Engineer: An arginine on a loop of our target, inosine-5-monophosphate dehydrogenase from Alphaproteobacteria, stands beside a largely hydrophobic helical surface. The binder for this site is an 87-residue miniprotein.

The target sequence is MTIAHILKHKGGTIMGVSPDHSLQEAAAILTDKRVGALVVLDSDGHLEGILSERDIVRLCAQVGAAAMTAKVADAMTKDVLTAAPKDKVDSALARMTDRRIRHLPVLDGQNLVGVVSIGDLVKAKIDEALQEADAMRAYIATG

The starting binder is MEIWEIAWFDPEDPNPDPDRPSYSARVRRSGPDSFIVLFNDDGEDYVLDVTGRGMSVRAVFLVLREVMKSFYQDPDGENTRLRLLAQ

Folding the sequences together gives this model.
């Protein structure tokens, strides 16, 4: 099972922000869209970083109320690990566990085609395993 | 209602705490063919809605156990705890 399979079932909507947005604007988008992270895109649509709810909380702890006027670029993770659509879910999940990454942007070449969370990957593996177990039970019953 | 927990403890954690696993999951029935998996990943909770057609809560939990042991490369369960939380 690949990342492409996950994106097909999850849908293709990508929630992005500019590095020049304020953290307050980004927090509003996270809340309004009910997502745990936003991709940070430049004016050409290229991936520059990722901003999570935890990034915002971390900056608030460091600078207090000033965080609400800080820019996304000041808080975002810039060295973003990404996946390709052909990557195996098991490999992606292992990398995310190793690096303690909860969200993984998906690039097809230079094109951002989606974002997957660790929960998306775990759910997909549970669904796959339940489908296999159901098939095994049905096969045994016909024998 | 039977609730089982599978918890994985990172062997490289310098401050292990049996009450704070690195990852954990619980499963319960939410409908005729649907289940909710409460998955915790390093302090972050996820609510996963899965379909387990014709399966019991225990059967889905056992599948979840094998998935987690495979993903965290713990096939013998040396870093994994199974615990009954409620009946």
């Amino acid at each position: 099972m690949t990342i492409a399979h996950i994106l097909k079932h999850k849908g293709g909507t990508i929630m992005g922000v500019s590095p020049d947005h304020s953290l307050q604007e980004a927090a509003a988008i996270l809340t309004d869209k009910r997502v745990g992270a936003l991709v940070v895109l430049d004016s050409d649509g290229h991936l520059e970083g990722i901003l999570s709810e935890r990034d915002i909380v971390r900056l608030c702890a460091q600078v207090g109320a000033a965080a609400m006027t800080a820019k996304v670029a000041d808080a975002m993770t810039k060295d973003v690990l990404t996946a390709a659509p052909k990557d195996k879910v098991d490999s992606a999940l292992a990398r995310m566990t190793d690096r303690r990454i909860r969200h993984l942007p998906v690039l097809d070449g230079q094109n951002l085609v989606g974002v997957v969370s660790i929960g998306d990957l775990v759910k997909a593996k549970i669904d796959e395993a339940l489908q296999e177990a159901d098939a095994m039970r049905a096969y045994i019953a016909t024998g | 209602m039977e609730i089982w927990e599978i918890a994985w403890f990172d062997p490289e954690d310098p401050n292990p705490d049996p009450d704070r696993p690195s990852y954990s999951a619980r499963v319960r029935r939410s409908g005729p063919d649907s289940f909710i998996v409460l998955f915790n990943d390093d302090g972050e909770d996820y609510v996963l809605d899965v379909t387990g057609r014709g399966m019991s809560v225990r059967a889905v939990f056992l599948v979840l156990r094998e998935v987690m042991k495979s993903f965290y490369q713990d096939p013998d369960g040396e870093n994994t705890r199974l615990r009954l939380l409620a009946q």

Analyst: The structures and the effect of each mutation all come from computational prediction, not measurement.

Engineer: The first trial pairs Leu48Phe, on the binder's fourth strand, with Phe71Val, on its helix. What happens?

Analyst: The variant is a better predicted binder, and both mutations carry forward. Leu48 touches the target's Lys123, whereas the broader phenylalanine also reaches Val122 and Ile126. Val71 keeps the target's Leu93 but loses Lys125, and the binder's Gln73 gains hydrogen bonds to the target's Thr97 and Asp98. Neither mutation can be credited alone.

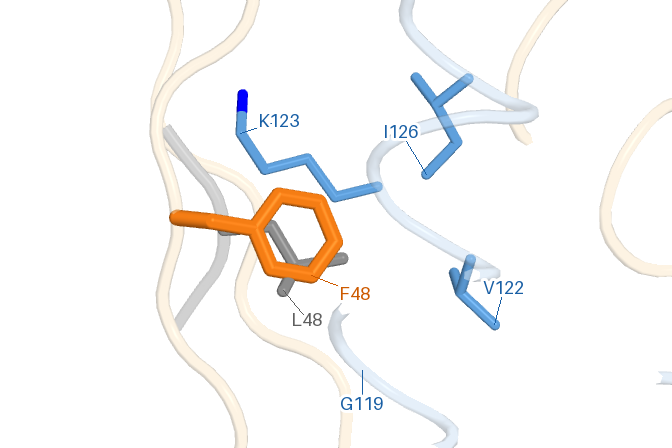
Leu48Phe beside target Gly119, Val122, Lys123 and Ile126, with the old side chain gray, the new one orange and target residues blue. Dashes in these pictures mark polar contacts in a single prediction; the text goes by what most predictions agree on, which may be fewer bonds.

Engineer: What about Val63Ile, in the helix?

Analyst: Predicted binding is about the same, so valine stays. Either side chain rests on the target's Ala129 and Leu130, and the extra carbon seems to add little.

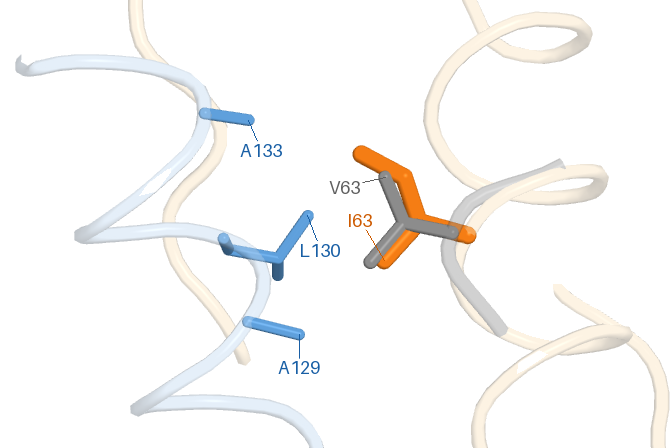
Val63Ile with target Ala129, Leu130 and Ala133.

Engineer: And Glu44Ile, on the fourth strand, with Met55Leu, in a loop?

Analyst: The pair leaves predicted stability essentially unchanged and is not kept. Position 44 gives up a salt bridge to the target's Arg102. Met55 lies against the target's Leu130, Ala133 and Asp134, while leucine only grazes that helix. Neither original side chain appears essential.

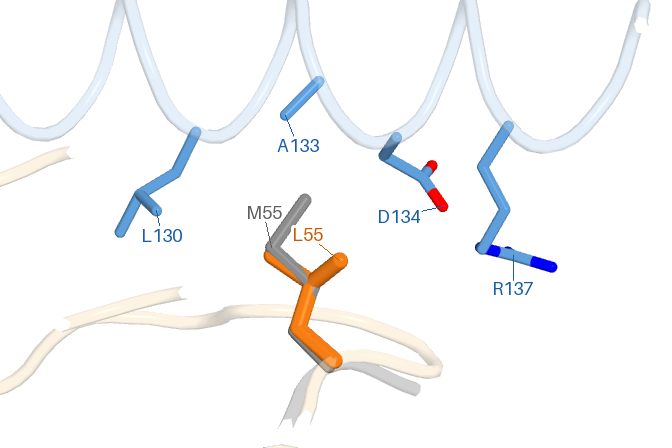
Met55Leu with target Leu130, Ala133, Asp134 and Arg137.

Engineer: How does Asp10Glu, in a loop, fare alongside Glu44Pro?

Analyst: This is a far poorer predicted binder, and it is dropped. Beforehand, Asp10 and Glu44 form salt bridges with the target's Arg100 and Arg102, respectively. Afterward, the binder cannot be placed reliably. Proline lacks a backbone amide hydrogen and may disrupt the strand, but the longer acid at position 10 could also contribute.

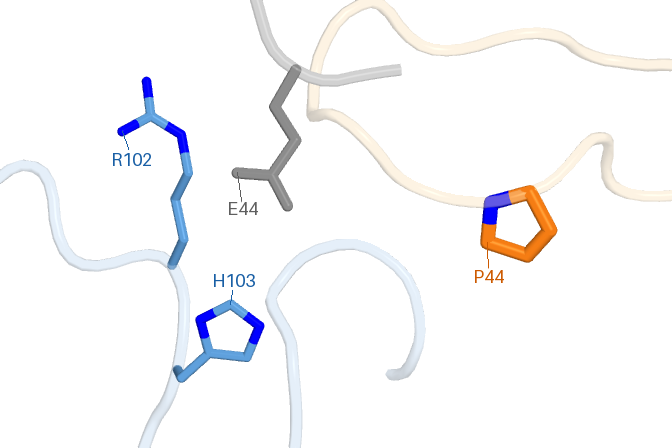
Glu44Pro laid onto the earlier design's pose, with target Arg102 and His103.

Engineer: What does Phe61Ala do in the helix?

Analyst: It is predicted to stabilize the complex and joins the best design so far. Neither residue makes a lasting target contact. Elsewhere, the binder's Phe48 gains the target's Gly119, while other contacts lapse, including binder Tyr46 with target Ile118. The helix may settle differently, but the contacts do not explain the gain.

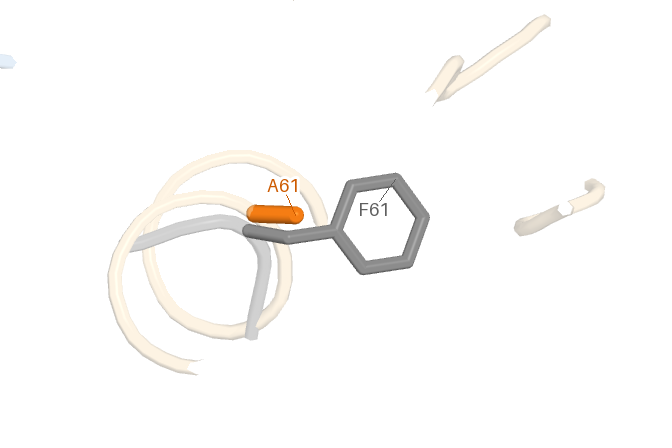
Phe61Ala, with no target residue close enough to draw.

Engineer: And Phe39Ile, on the third strand?

Analyst: That variant is predicted to bind more weakly, so phenylalanine stays. Its ring sits against the target's Val122, which isoleucine hardly reaches. The shorter, branched side chain probably leaves this hydrophobic spot poorly covered.

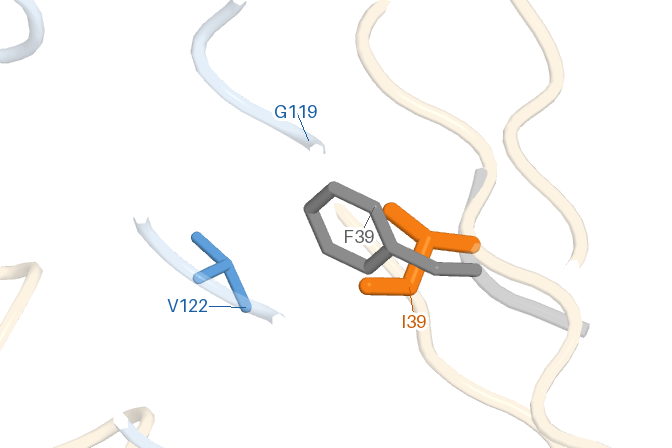
Phe39Ile with target Gly119 and Val122.

Engineer: What about Phe39Tyr at the same position?

Analyst: It makes no real difference to predicted binding and is not adopted. Tyrosine preserves the contact with the target's Val122. Taken with the isoleucine result, this suggests that the reach of an aromatic ring matters here.

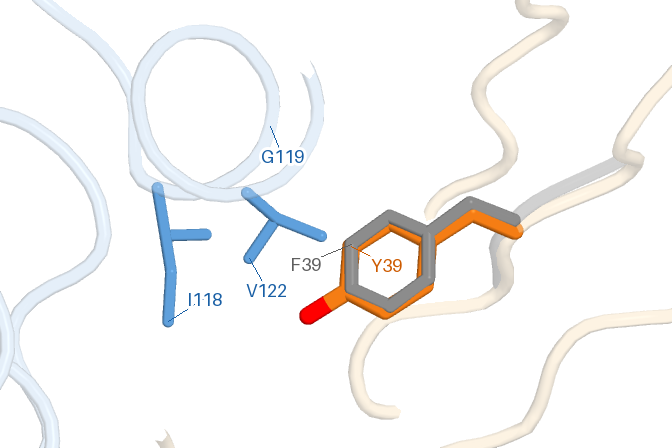
Phe39Tyr with target Ile118, Gly119 and Val122.

Engineer: How about Phe48Tyr, on the neighboring strand?

Analyst: Predicted affinity holds level, and Phe48 remains. Both rings cover the target's Gly119, Val122, Lys123 and Ile126. The hydroxyl adds a hydrogen bond to the backbone of that glycine, perhaps only repaying the cost of taking a polar group out of water.

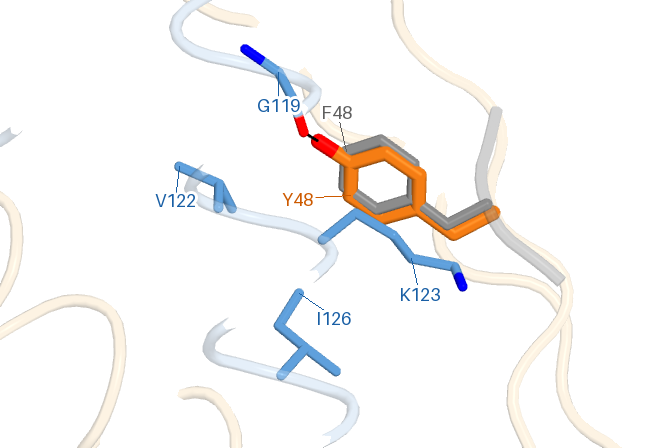
Phe48Tyr with target Gly119, Val122, Lys123 and Ile126.

Engineer: What comes of Tyr23Gln, on the second strand, together with Glu44Val?

Analyst: The complex is predicted to be about as stable, so neither is kept. Position 23 has no persistent target contact with either residue. In the best design so far, Glu44 sits near the target's like-charged Glu53. Valine removes that charge and just brushes the target's Arg102, without evident benefit.

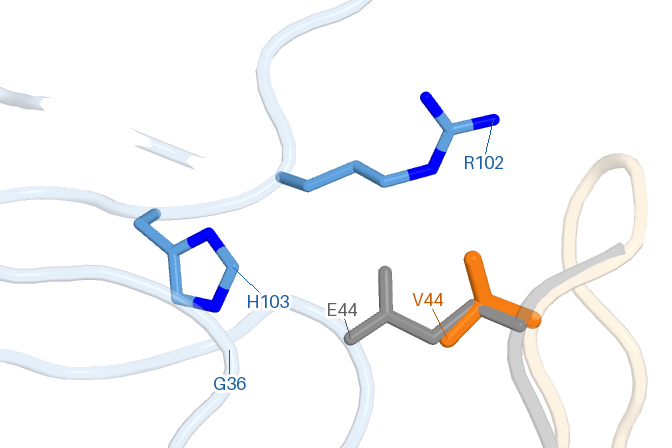
Glu44Val with target Gly36, Arg102 and His103.

Engineer: And Glu44Ile by itself?

Analyst: Again predicted binding hardly moves, and glutamate stays. Isoleucine trades the proximity to the target's Glu53 for glancing contact with its Arg54 and Arg102. The charge at position 44 therefore seems to matter little.

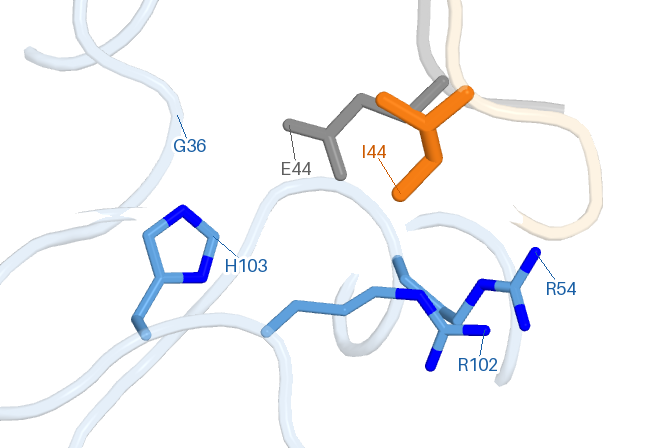
Glu44Ile with target Gly36, Arg54, Arg102 and His103.

Engineer: Back in the helix, what does Leu64Tyr do?

Analyst: It is predicted to destabilize the complex and is set aside. Leucine meets the target's Ile126. Tyrosine reaches Val122 as well, but the binder's Phe48 loses the target's Gly119. The larger, more polar side chain may disturb a patch that leucine already fits.

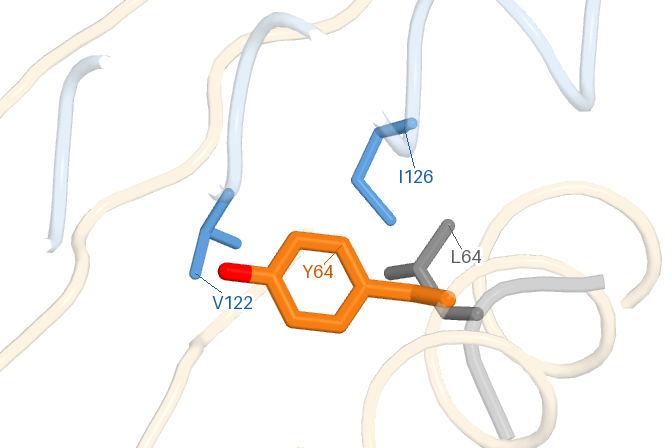
Leu64Tyr with target Val122 and Ile126.

Engineer: What about Asp49Ser, on the fourth strand?

Analyst: The prediction is a tie, so aspartate remains. Both residues only skim the target's Lys123 and Asp127, so there is probably little interaction to lose.

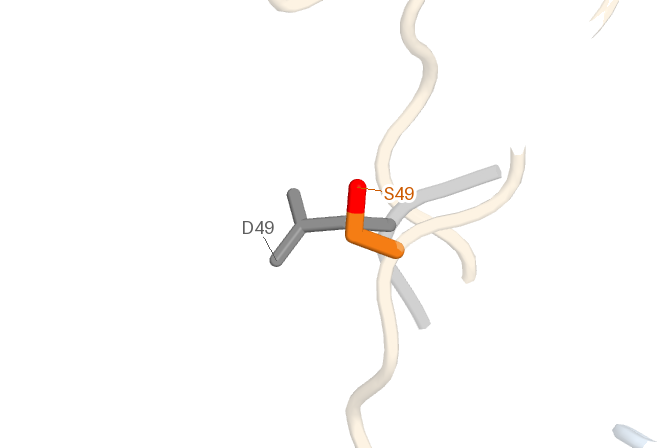
Asp49Ser, with no target residue near enough to show.

Engineer: And Arg53Ile, in the loop after that strand?

Analyst: It is predicted to bind about as tightly and is not carried forward. Arginine forms a salt bridge with the target's Asp134 and a backbone hydrogen bond to its Arg137. Isoleucine simply leans on Asp134. Those polar links may be worth little where water competes for them.

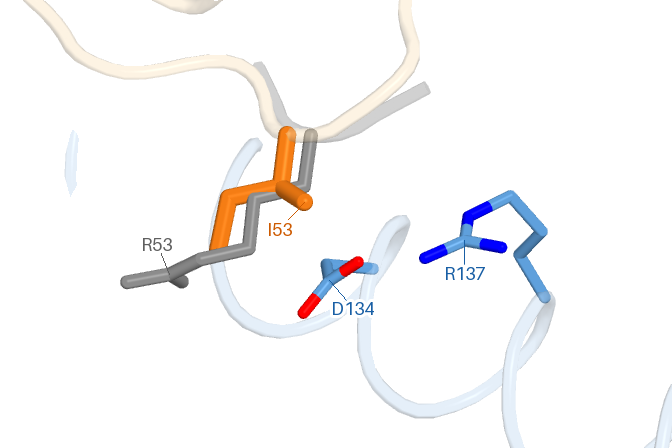
Arg53Ile with target Asp134 and Arg137.

Engineer: How does Val67Trp fare in the helix?

Analyst: It gives a poorer predicted binder, so valine is retained. Valine fits against the target's Lys125 and Ile126. Tryptophan adds Val122, but the binder's Gln73 loses its hydrogen bond to the target's Asp98. As at position 64, extra bulk may shift the helix from its preferred fit.

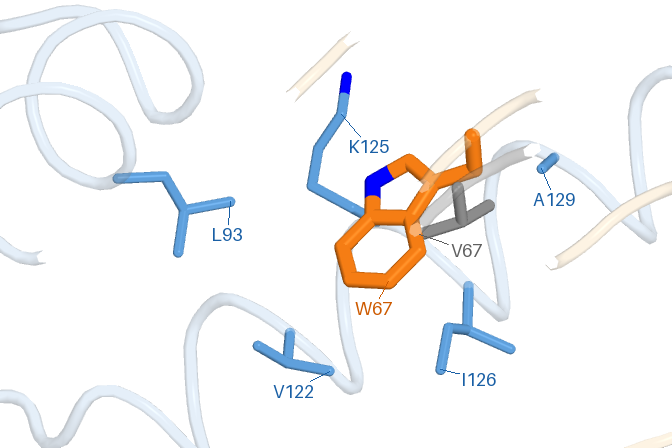
Val67Trp with target Leu93, Val122, Lys125, Ile126 and Ala129.

Engineer: What happens with Tyr23Ala, on the second strand?

Analyst: This variant is predicted to bind more tightly and becomes the best design so far. Neither side chain holds a steady target contact, yet the binder's Tyr46 regains the target's Ile118, and its Val71 reaches the target's Val122. The effect is presumably indirect. Glutamine here, paired with Glu44Val, brings no gain, so a very small residue may be what helps.

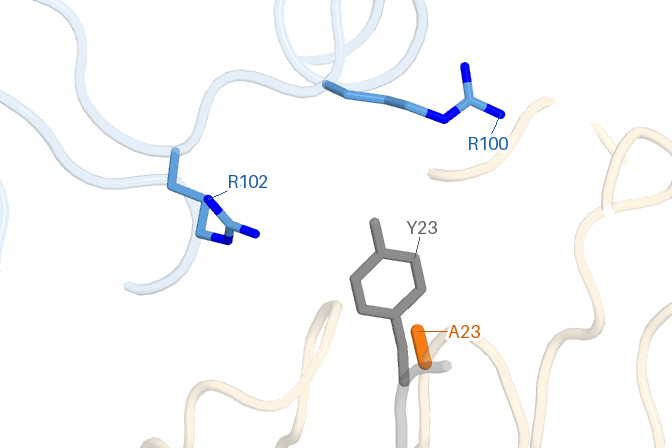
Tyr23Ala with target Arg100 and Arg102.

Engineer: And Glu12Phe, in a loop?

Analyst: Predicted binding stays much the same, and the mutation is left out. Acid and ring alike make only marginal contact with the target's Arg100, which suggests a peripheral position.

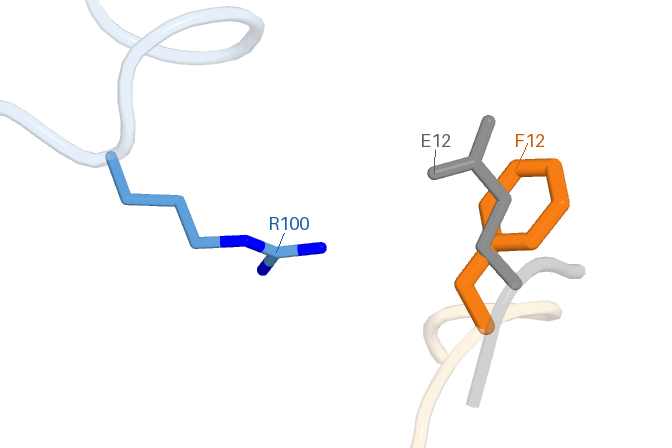
Glu12Phe with target Arg100.

Engineer: Which design is best overall?

Analyst: The one carrying Tyr23Ala, Leu48Phe, Phe61Ala and Phe71Val. It is a far better predicted binder than the start, with a confidently modelled interface.

Its sequence is MEIWEIAWFDPEDPNPDPDRPSASARVRRSGPDSFIVLFNDDGEDYVFDVTGRGMSVRAVALVLREVMKSVYQDPDGENTRLRLLAQ

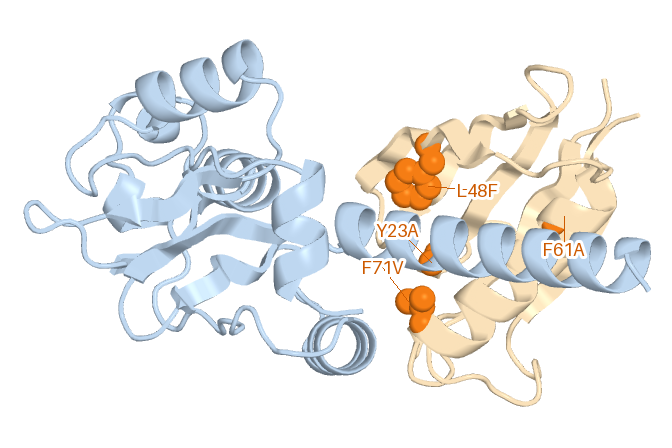
The final complex, with the target pale blue, the binder pale orange and side chains that differ from the start as orange spheres.

Engineer: So what does this target want from a binder?

Analyst: The predictions favor hydrophobic cover along the target helix from Ile118 to Leu130. The binder's strands supply rings at positions 39, 46 and 48, with phenylalanine or tyrosine serving at 39 and 48. Compact aliphatic residues complete the surface: Val50, Val60, Val63, Leu64, Val67 and Val71.

Polar contacts border that patch. The binder's Asp41 and Asp42 pair with the target's loop arginine, Arg102, and its Asp10 with the target's Arg100. Binder Gln73 hydrogen bonds to target Thr97 and Asp98. No trial isolates the value of these links.

Away from direct contact, the predictions favor alanine at binder positions 23 and 61, and they show little need for charge at 12, 44, 49 or 53. They disfavor trading the ring at 39 for isoleucine, putting large aromatics at 64 or 67, and above all combining Asp10Glu with Glu44Pro.